# Nanobody variants against a bacterial DJ-1/PfpI domain protein

The target was a bacterial DJ-1/PfpI domain-containing protein.

Target sequence: MQRLAEKNVLIVIPKDYYMENEFDPVFEAMNSEGANVLVASGKLKEAVGMKTGRTNPDVLIVDAIEGITGDSYVSAAKGVRQVKGVFHGVIVIGGNGARSYLWKDELLRLLLNDRHRSGMVVAAIGSAVPCLGKADLIQSLEVTTEPGNKKAIKEIEDAKAVVVNDPITSHNRIFTVQNANAIESFLNPFIEEVAKTSLK

Starting nanobody, numbered sequentially along the chain: DVQLVESGGGVVQPGGSLRLSCVASGYTIRNNPVGWYRQAPGKEREKVAHIRRSGRTFYADSAKGRFTISRDESKNTVYLQMNSLRPEDTAAYYCRAFDVLTLEKYWGQGTLVTVSS

Folding the sequences together gives this model.
């Protein structure tokens, strides 16, 4: 059945150059499990993929952060409450845009840290894995990333984590995924962890 | 107050077609995802299809290639065109709206679809 009914999953993409073969299967799987899926980015514009893909974010990254609402970003919701614990899972999508736009995104660091501290599940795929290091979530952990991505490996090692050559790693509700080929191995364990989270 | 009213259900033979409608009031379908769920007897409710603000659609595997979701913003209405219907499509079909900023969910009362010889 749909194991993520009543769960909210945020998929974060760079504003451009997102990896379609990471995003598309993740988006499909989360929806197939019945999750409420939102796509977030640094800009509310159509995102250009690494190849020919195009997708539109639903919200800005800042919109997904509990307790941060500004008139310049959120104007529609009267009495915007209940933001804490809003997303039970967050998945950060790689691609060339991850290094260019997500690694240095201070709001993404805050989002990832807040969601994990609240007991929720966080994941990063391929070149997005350094985002978890930037959020100070992977110290002393074994994590994976794109093989041969020297810049991502350096960022991960600078965050005091150990890079391993495994398709996925999982520790304390933190998932890292090597690349698109590993997504099949990632989906079920991630879904099971999100299904265990408390609402709110 | 948000209200969603489904219509278009009925009894149809296998291979037949039905078009479900969901009329919204107190809610603008343009800005948020709207979709269809179904609940077969003895089973849990499941997502069937949705359409997002951008027009991007999702279809469950059971619906792909047979069902088409669409919307008419001028009538504040979402449709589900169901073709090549099978007995396993027999269910109550519910329209659901989802506010992307508040994460609130709004449900219609449902319309029954029966596919039988």
């Amino acid at each position: 059945m749909q194991r993520l009914a009543e769960k909210n999953v945020l998929i974060v993409i760079p504003k451009d150059y997102y990896m379609e073969n990471e995003f598309d299967p993740v988006f499909e799987a989360m929806n197939s499990e019945g999750a409420n899926v939102l796509v977030a980015s640094g800009k509310l514009k159509e995102a250009v993929g690494m190849k020919t893909g195009r997708t539109n974010p639903d919200v800005l990254i800042v919109d997904a952060i509990e307790g941060i609402t500004g008139d310049s970003y959120v104007s529609a919701a009267k009495g915007v409450r209940q933001v804490k614990g809003v997303f039970h899972g967050v998945i950060v999508i790689g691609g060339n845009g991850a290094r260019s736009y997500l690694w240095k995104d201070e709001l993404l660091r805050l989002l990832l840290n807040d969601r994990h501290r609240s007991g929720m599940v966080v994941a990063a795929i391929g070149s997005a894995v350094p985002c978890l290091g930037k959020a100070d979530l992977i110290q002393s952990l074994e994590v994976t990333t794109e093989p041969g991505n020297k810049k991502a490996i350096k960022e991960i090692e600078d965050a005091k984590a150990v890079v391993v050559n495994d398709p996925i790693t999982s520790h304390n509700r933190i998932f890292t995924v090597q690349n698109a080929n590993a997504i099949e191995s990632f989906l079920n364990p991630f879904i099971e962890e999100v299904a265990k989270t408390s609402l709110k | 107050d948000v209200q969603l009213v489904e219509s278009g259900g009925g009894v149809v033979q296998p291979g037949g077609s039905l078009r479900l409608s969901c009329v919204a009031s107190g809610y603008t379908i343009r800005n948020n995802p709207v979709g269809w769920y179904r609940q077969a007897p003895g089973k849990e409710r499941e997502k069937v299809a949705h359409i997002r603000r951008s027009g991007r659609t999702f279809y469950a595997d059971s619906a792909k290639g047979r069902f088409t979701i669409s919307r008419d913003e001028s009538k504040n209405t979402v449709y589900l065109q169901m073709n090549s219907l099978r007995p396993e499509d027999t269910a109550a079909y519910y329209c659901r709206a989802f506010d992307v900023l508040t994460l609130e969910k709004y449900w219609g009362q449902g319309t029954l679809v029966t596919v039988s010889s």

All structures and outcomes here were computed, and no binding was measured.

## Variant 1

With phenylalanine 98 changed to leucine and glutamate 104 to aspartate, both in CDR3, the binder was predicted to bind far more readily than the starting design. Phe98 had rested against target Asn36 and Leu38, which Leu98 only grazed. Neither acid at 104 held a steady contact. The contacts did not explain the gain, but this became the baseline.

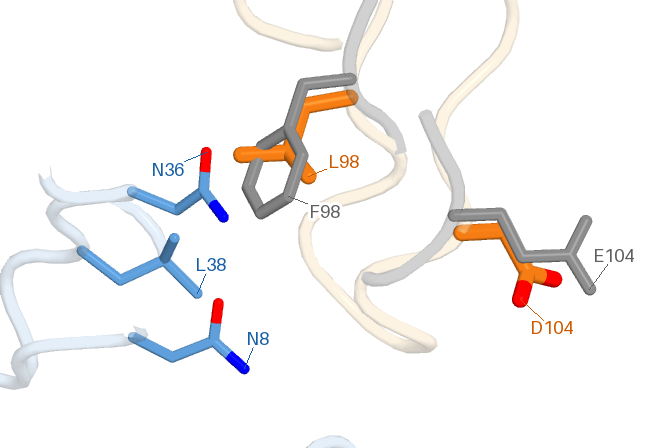
Phenylalanine 98 to leucine and glutamate 104 to aspartate near target Asn36 and Leu38, with old side chains gray, new ones orange and target residues blue. Throughout, dashed lines are the polar contacts of just the one model drawn; the text goes by what most predictions agree on, which may be fewer bonds.

## Variant 2

For arginine 52 to isoleucine, valine 100 to isoleucine and leucine 103 to phenylalanine, expected binding was much weaker than the baseline's. In CDR2, Ile52 still touched target Phe27 but could not reproduce arginine's salt bridge with Asp58 or hydrogen bond to the Val37 backbone. In CDR3, Ile100 kept target Leu38 but lost Asp58 and Val59, while Phe103 additionally reached Asn36. The binder shifted, trading framework Lys47's hydrogen bonds for new ones, perhaps to accommodate the bulkier CDR3.

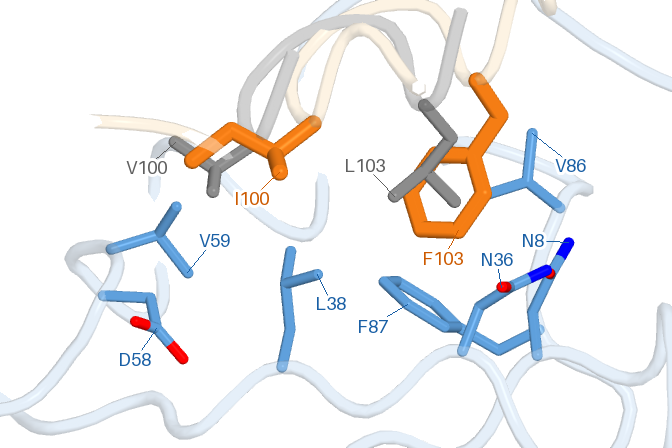
Leucine 103 to phenylalanine and valine 100 to isoleucine near target Asn36, Leu38, Val59 and Phe87.

## Variant 3

Swapping arginine 52 to asparagine, phenylalanine 58 to tyrosine, arginine 96 to tyrosine and valine 100 to glutamine gave a much weaker predicted binder. In the baseline, CDR2's Phe58 lay against target helix residues Glu28, Asn31 and Ser32, and CDR3's Arg96 hydrogen-bonded to target Asn36. The variant could not be placed reliably, leaving its contacts unknown.

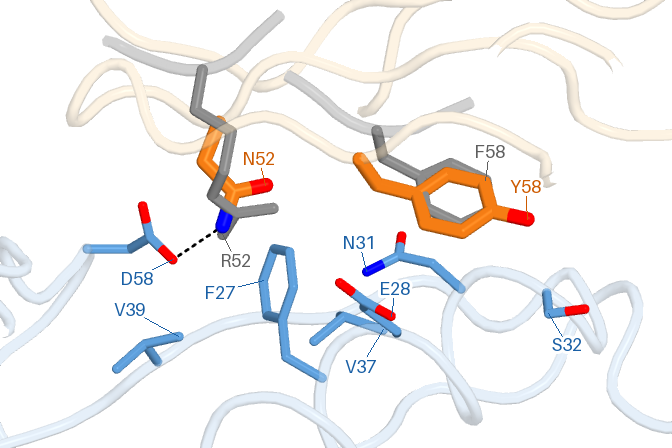
Phenylalanine 58 to tyrosine and arginine 52 to asparagine near target Phe27, Glu28, Asn31 and Asp58.

## Variant 4

Modeled here were arginine 52 to lysine, arginine 56 to threonine and tyrosine 59 to asparagine, all in CDR2, and they appeared to impair binding severely. Lys52 preserved only the salt bridge with target Asp58. Thr56 lost arginine's salt bridge with target Asp24, hydrogen bond to Thr55 and contact with Phe27, and Asn59 gave up a faint touch on target Glu28. Arginine's reach and multiple hydrogen-bond donors may have been hard to replace.

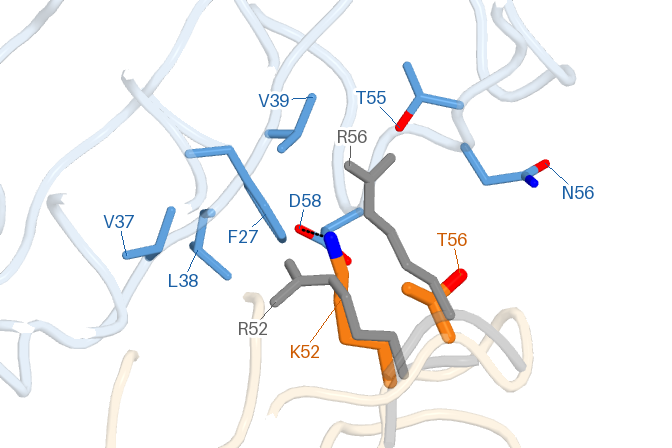
Arginine 52 to lysine and arginine 56 to threonine near target Phe27, Thr55 and Asp58.

## Variant 5

Edited by arginine 52 to leucine and phenylalanine 58 to asparagine, the binder was predicted to bind far less strongly. No dependable binding position emerged. Leucine could not pair with target Asp58 as arginine had, and asparagine offered the target helix much less surface than a ring; either could have contributed.

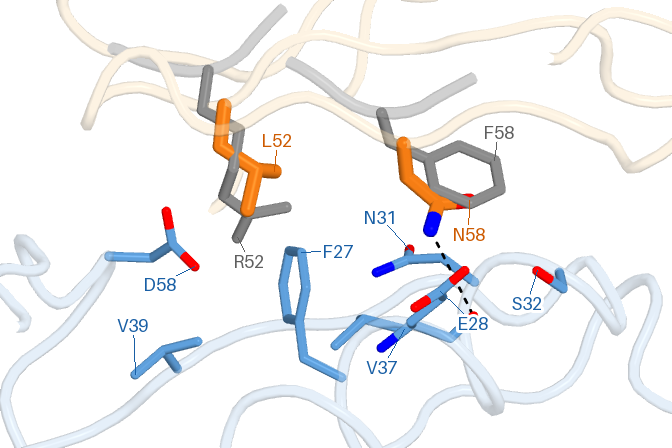
Phenylalanine 58 to asparagine and arginine 52 to leucine near target Phe27, Glu28, Asn31 and Asp58.

## Variant 6

The computed outcome of serine 54 to asparagine, phenylalanine 58 to leucine, leucine 98 to valine and valine 100 to leucine was a large loss of engagement. In the baseline, CDR2's Ser54 touched target Asn56, and Val100 fitted against target Leu38, Asp58 and Val59. The variant's placement was uncertain. Three replacements stayed hydrophobic, hinting that shape also mattered.

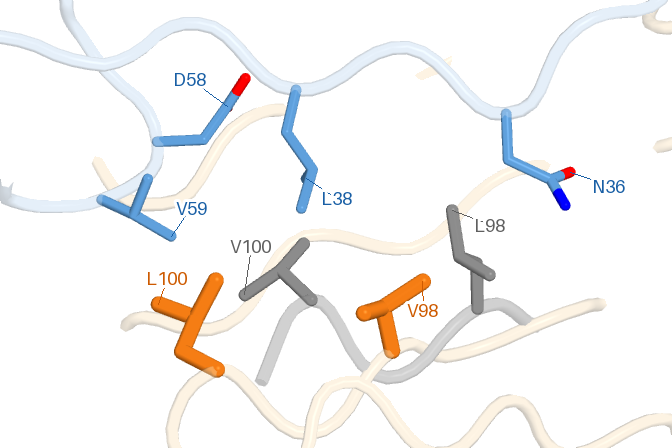
Valine 100 to leucine and leucine 98 to valine near target Asn36, Leu38 and Val59.

## Variant 7

Carrying arginine 56 to asparagine, phenylalanine 58 to tryptophan, leucine 98 to glutamine and valine 100 to alanine, the binder was predicted to bind much less readily. Its position was unresolved, so no replacement could be singled out. Asn56 lacked the charge that had paired with target Asp24, and Ala100 had less bulk to cover target Leu38 and Val59.

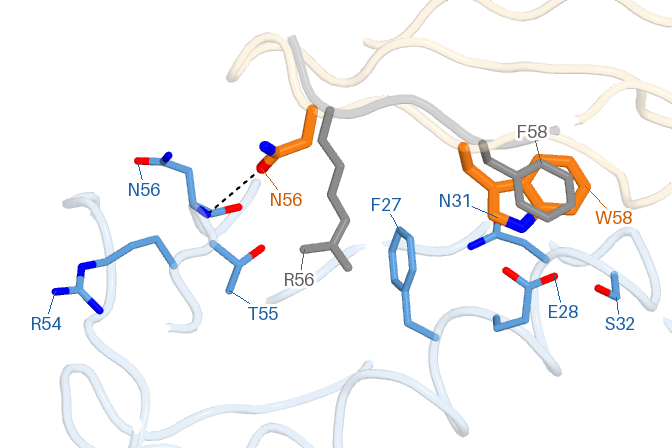
Phenylalanine 58 to tryptophan and arginine 56 to asparagine near target Phe27, Glu28, Asn31 and Thr55.

## Variant 8

For proline 33 to isoleucine, arginine 52 to alanine and serine 54 to glycine, expected binding was far stronger than the baseline's. In CDR1, Ile33 reached target Asp58, where proline had made no steady contact. Ala52 surrendered arginine's interactions and merely brushed target Asp58, Gly54 only skimmed target Asn56, and the binder's Arg53 settled against target Leu44.

The salt bridge from position 52 was therefore dispensable in this combination. Smaller CDR2 side chains may have made room for Ile33 and Arg53. This became the baseline.

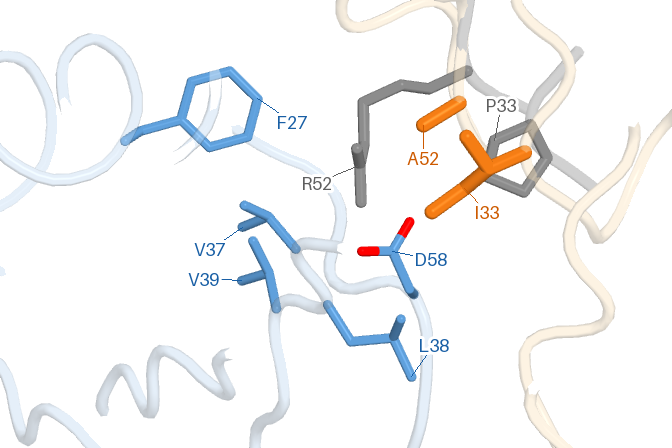
Arginine 52 to alanine and proline 33 to isoleucine near target Phe27, Leu38 and Asp58.

## Variant 9

Swapping threonine 28 to aspartate and arginine 30 to lysine left predicted binding about level with the baseline. Neither CDR1 position held a steady target contact before or after, which probably explained the indifference. The replacements were not kept.

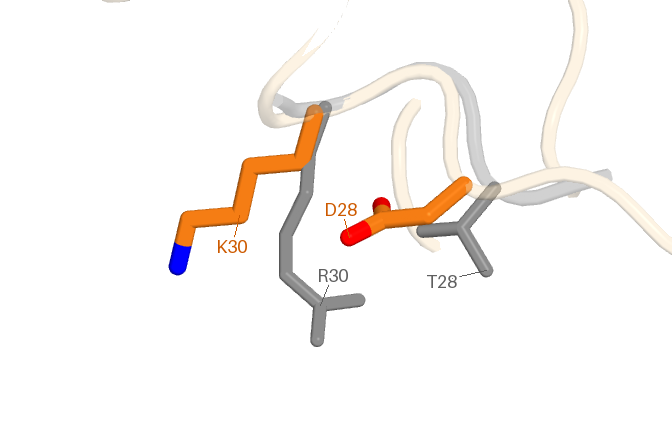
Threonine 28 to aspartate and arginine 30 to lysine, with no target residue close enough to draw.

## Variant 10

This model combined phenylalanine 58 to proline, arginine 96 to asparagine, leucine 98 to phenylalanine and leucine 103 to isoleucine, and predicted badly impaired binding. No trustworthy arrangement was found. Proline removed a ring that by now also touched target Phe27, and Asn96 may have been too short to reach target Asn36. Isoleucine also reshaped a side chain that had nestled among target Asn8, Leu38, Val86 and Phe87.

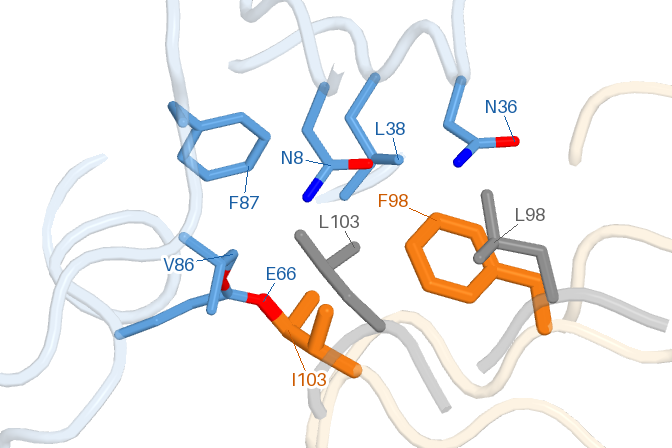
Leucine 103 to isoleucine and leucine 98 to phenylalanine near target Asn8, Asn36, Leu38 and Phe87.

## Variant 11

Edited by arginine 56 to lysine, phenylalanine 58 to leucine, arginine 96 to lysine and leucine 98 to methionine, the binder was expected to bind much less strongly. It could not be positioned with confidence. Conserving charge and hydrophobicity was not enough, possibly because the flat groups of Arg56 and Phe58 had suited target Phe27 better.

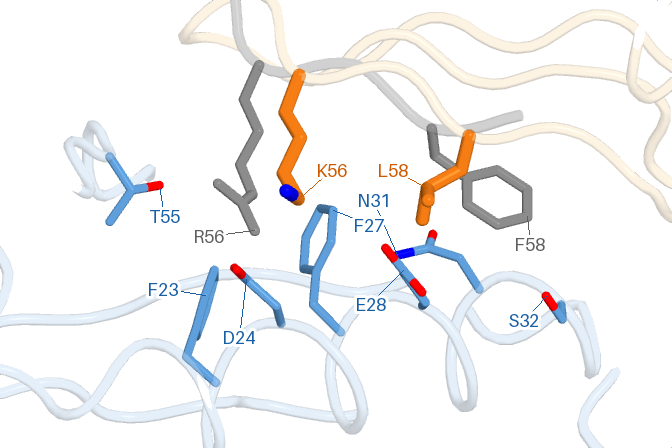
Phenylalanine 58 to leucine and arginine 56 to lysine near target Phe27, Glu28 and Asn31.

## Variant 12

The predicted outcome of histidine 50 to asparagine, leucine 98 to valine, leucine 103 to isoleucine and lysine 105 to phenylalanine was a large loss of engagement. In CDR2, Asn50 lost histidine's light touch on target Phe27, while Val98 leaned on target Leu38. Ile103 left target Asn8 and Leu38 for Asp63, Ala64 and the Lys84 backbone. Phe105 exchanged a salt bridge with target Glu6 for contacts with Asn8, Asn36 and Val86.

The binder shifted, and its Leu101 lost target Asp63. The new contacts apparently did not compensate for displacing CDR3.

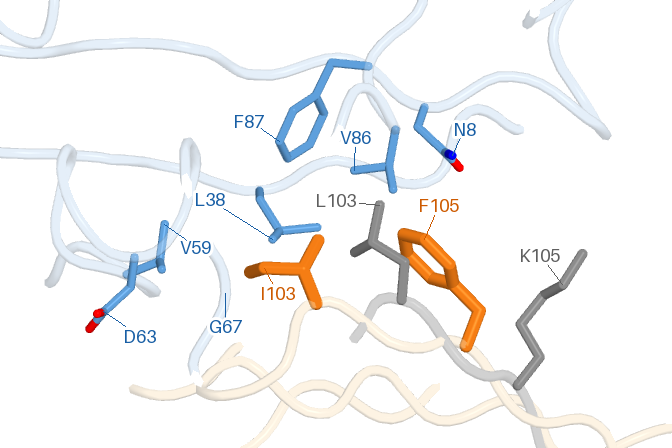
Leucine 103 to isoleucine and lysine 105 to phenylalanine near target Asn8, Leu38, Asp63 and Val86.

## Variant 13

With phenylalanine 58 changed to histidine and valine 100 to isoleucine, the binder was predicted to bind far less readily. His58 gained a hydrogen bond to target Glu28 but lost Phe27 and Ser32. Ile100 retained only target Val59. The binder's Ile33 and Arg53 also let go of target Asp58 and Leu44, suggesting that the new bond could not offset a looser fit.

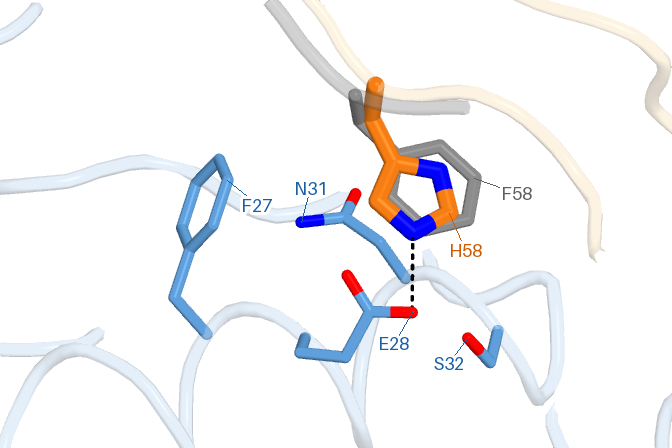
Phenylalanine 58 to histidine near target Phe27, Glu28, Asn31 and Ser32.

## Variant 14

For threonine 28 to aspartate, valine 34 to isoleucine, phenylalanine 58 to tryptophan and lysine 105 to valine, expected binding was stronger than the baseline's. Neither CDR1 position contacted the target steadily. Trp58 lost target Ser32 but kept Phe27 and Asn31 and hydrogen-bonded to Glu28. Val105 gave up the salt bridge with target Glu6 and grazed Asn36. The binder's Arg56 gained target Val39, and framework Arg45 took over from Lys47 in bonding to target Gln2.

Tryptophan plausibly combined a hydrogen-bond donor with the breadth histidine lacked. It was never tested alone, however, and had also appeared in variant 7. This became the baseline.

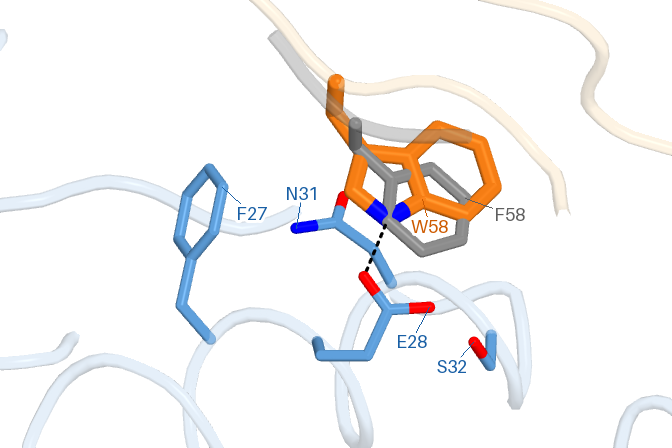
Phenylalanine 58 to tryptophan near target Phe27, Glu28, Asn31 and Ser32.

## Variant 15

Swapping glycine 54 to alanine, threonine 57 to serine and leucine 103 to proline produced a much weaker predicted binder. Ala54 pressed more closely on target Asn56, and Ser57 lost a slight touch on target Phe27. Pro103 contacted only target Val86, whereas leucine had spanned Asn8, Leu38, Gly85 and Phe87.

The binder's Arg53 and Arg56 gained contacts, but Arg45 lost target Gln2, and Lys47 lost Gly34 and Ala35. Short, rigid proline may have unseated CDR3 and the neighboring framework.

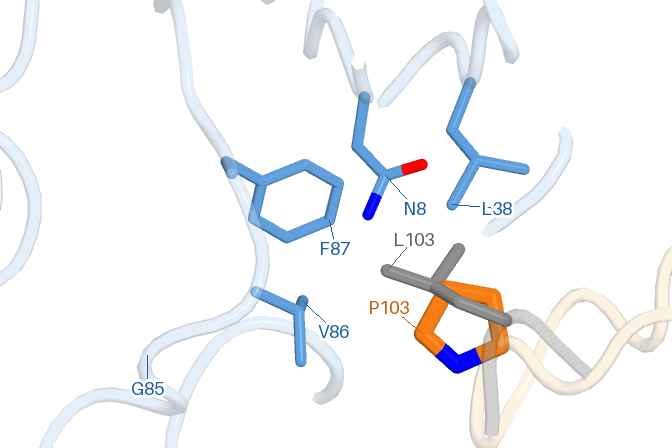
Leucine 103 to proline near target Asn8, Leu38, Gly85, Val86 and Phe87.

## The best design and what the target favored

Variant 14, which carried forward the replacements from variants 1 and 8, was best overall. It had a confidently modeled interface and far stronger predicted binding than the start.

Final sequence: DVQLVESGGGVVQPGGSLRLSCVASGYDIRNNIIGWYRQAPGKEREKVAHIARGGRTWYADSAKGRFTISRDESKNTVYLQMNSLRPEDTAAYYCRALDVLTLDVYWGQGTLVTVSS

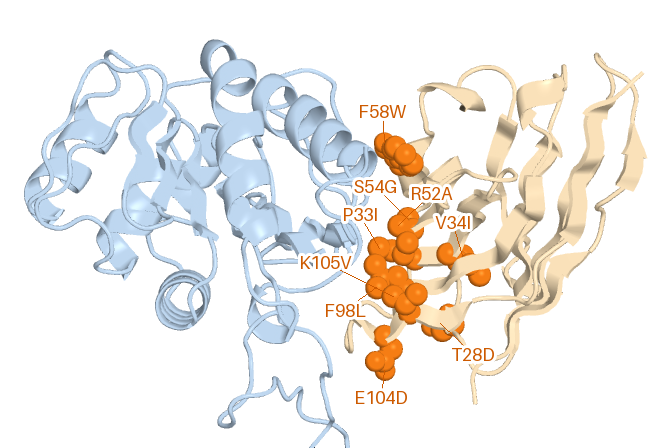
The final complex, with the target pale blue, the binder pale orange and side chains differing from the start shown as orange spheres.

The predictions favored aliphatic binder side chains around target Leu38: Ile33, Val100 and Leu103, with Leu98 beside target Asn36. Against the target helix bearing Phe27, Glu28 and Asn31, they favored a broad aromatic ring at binder position 58, tryptophan in the best design. Small residues at binder positions 52 and 54 did well alongside Ile33.

Long, basic binder side chains supplied much of the polar interface. Arg56 paired with target Asp58 and Lys64 with Glu28, while Arg96 hydrogen-bonded to target Asn36, Lys47 to Asn31 and Arg53 to the Leu44 backbone.

The predictions argued against replacing binder Arg56, Arg96, Val100 or Leu103, even conservatively, or shrinking the ring at 58, although each such change came bundled with others. They favored preserving the fit on the target's helix and around its Leu38 over keeping every salt bridge.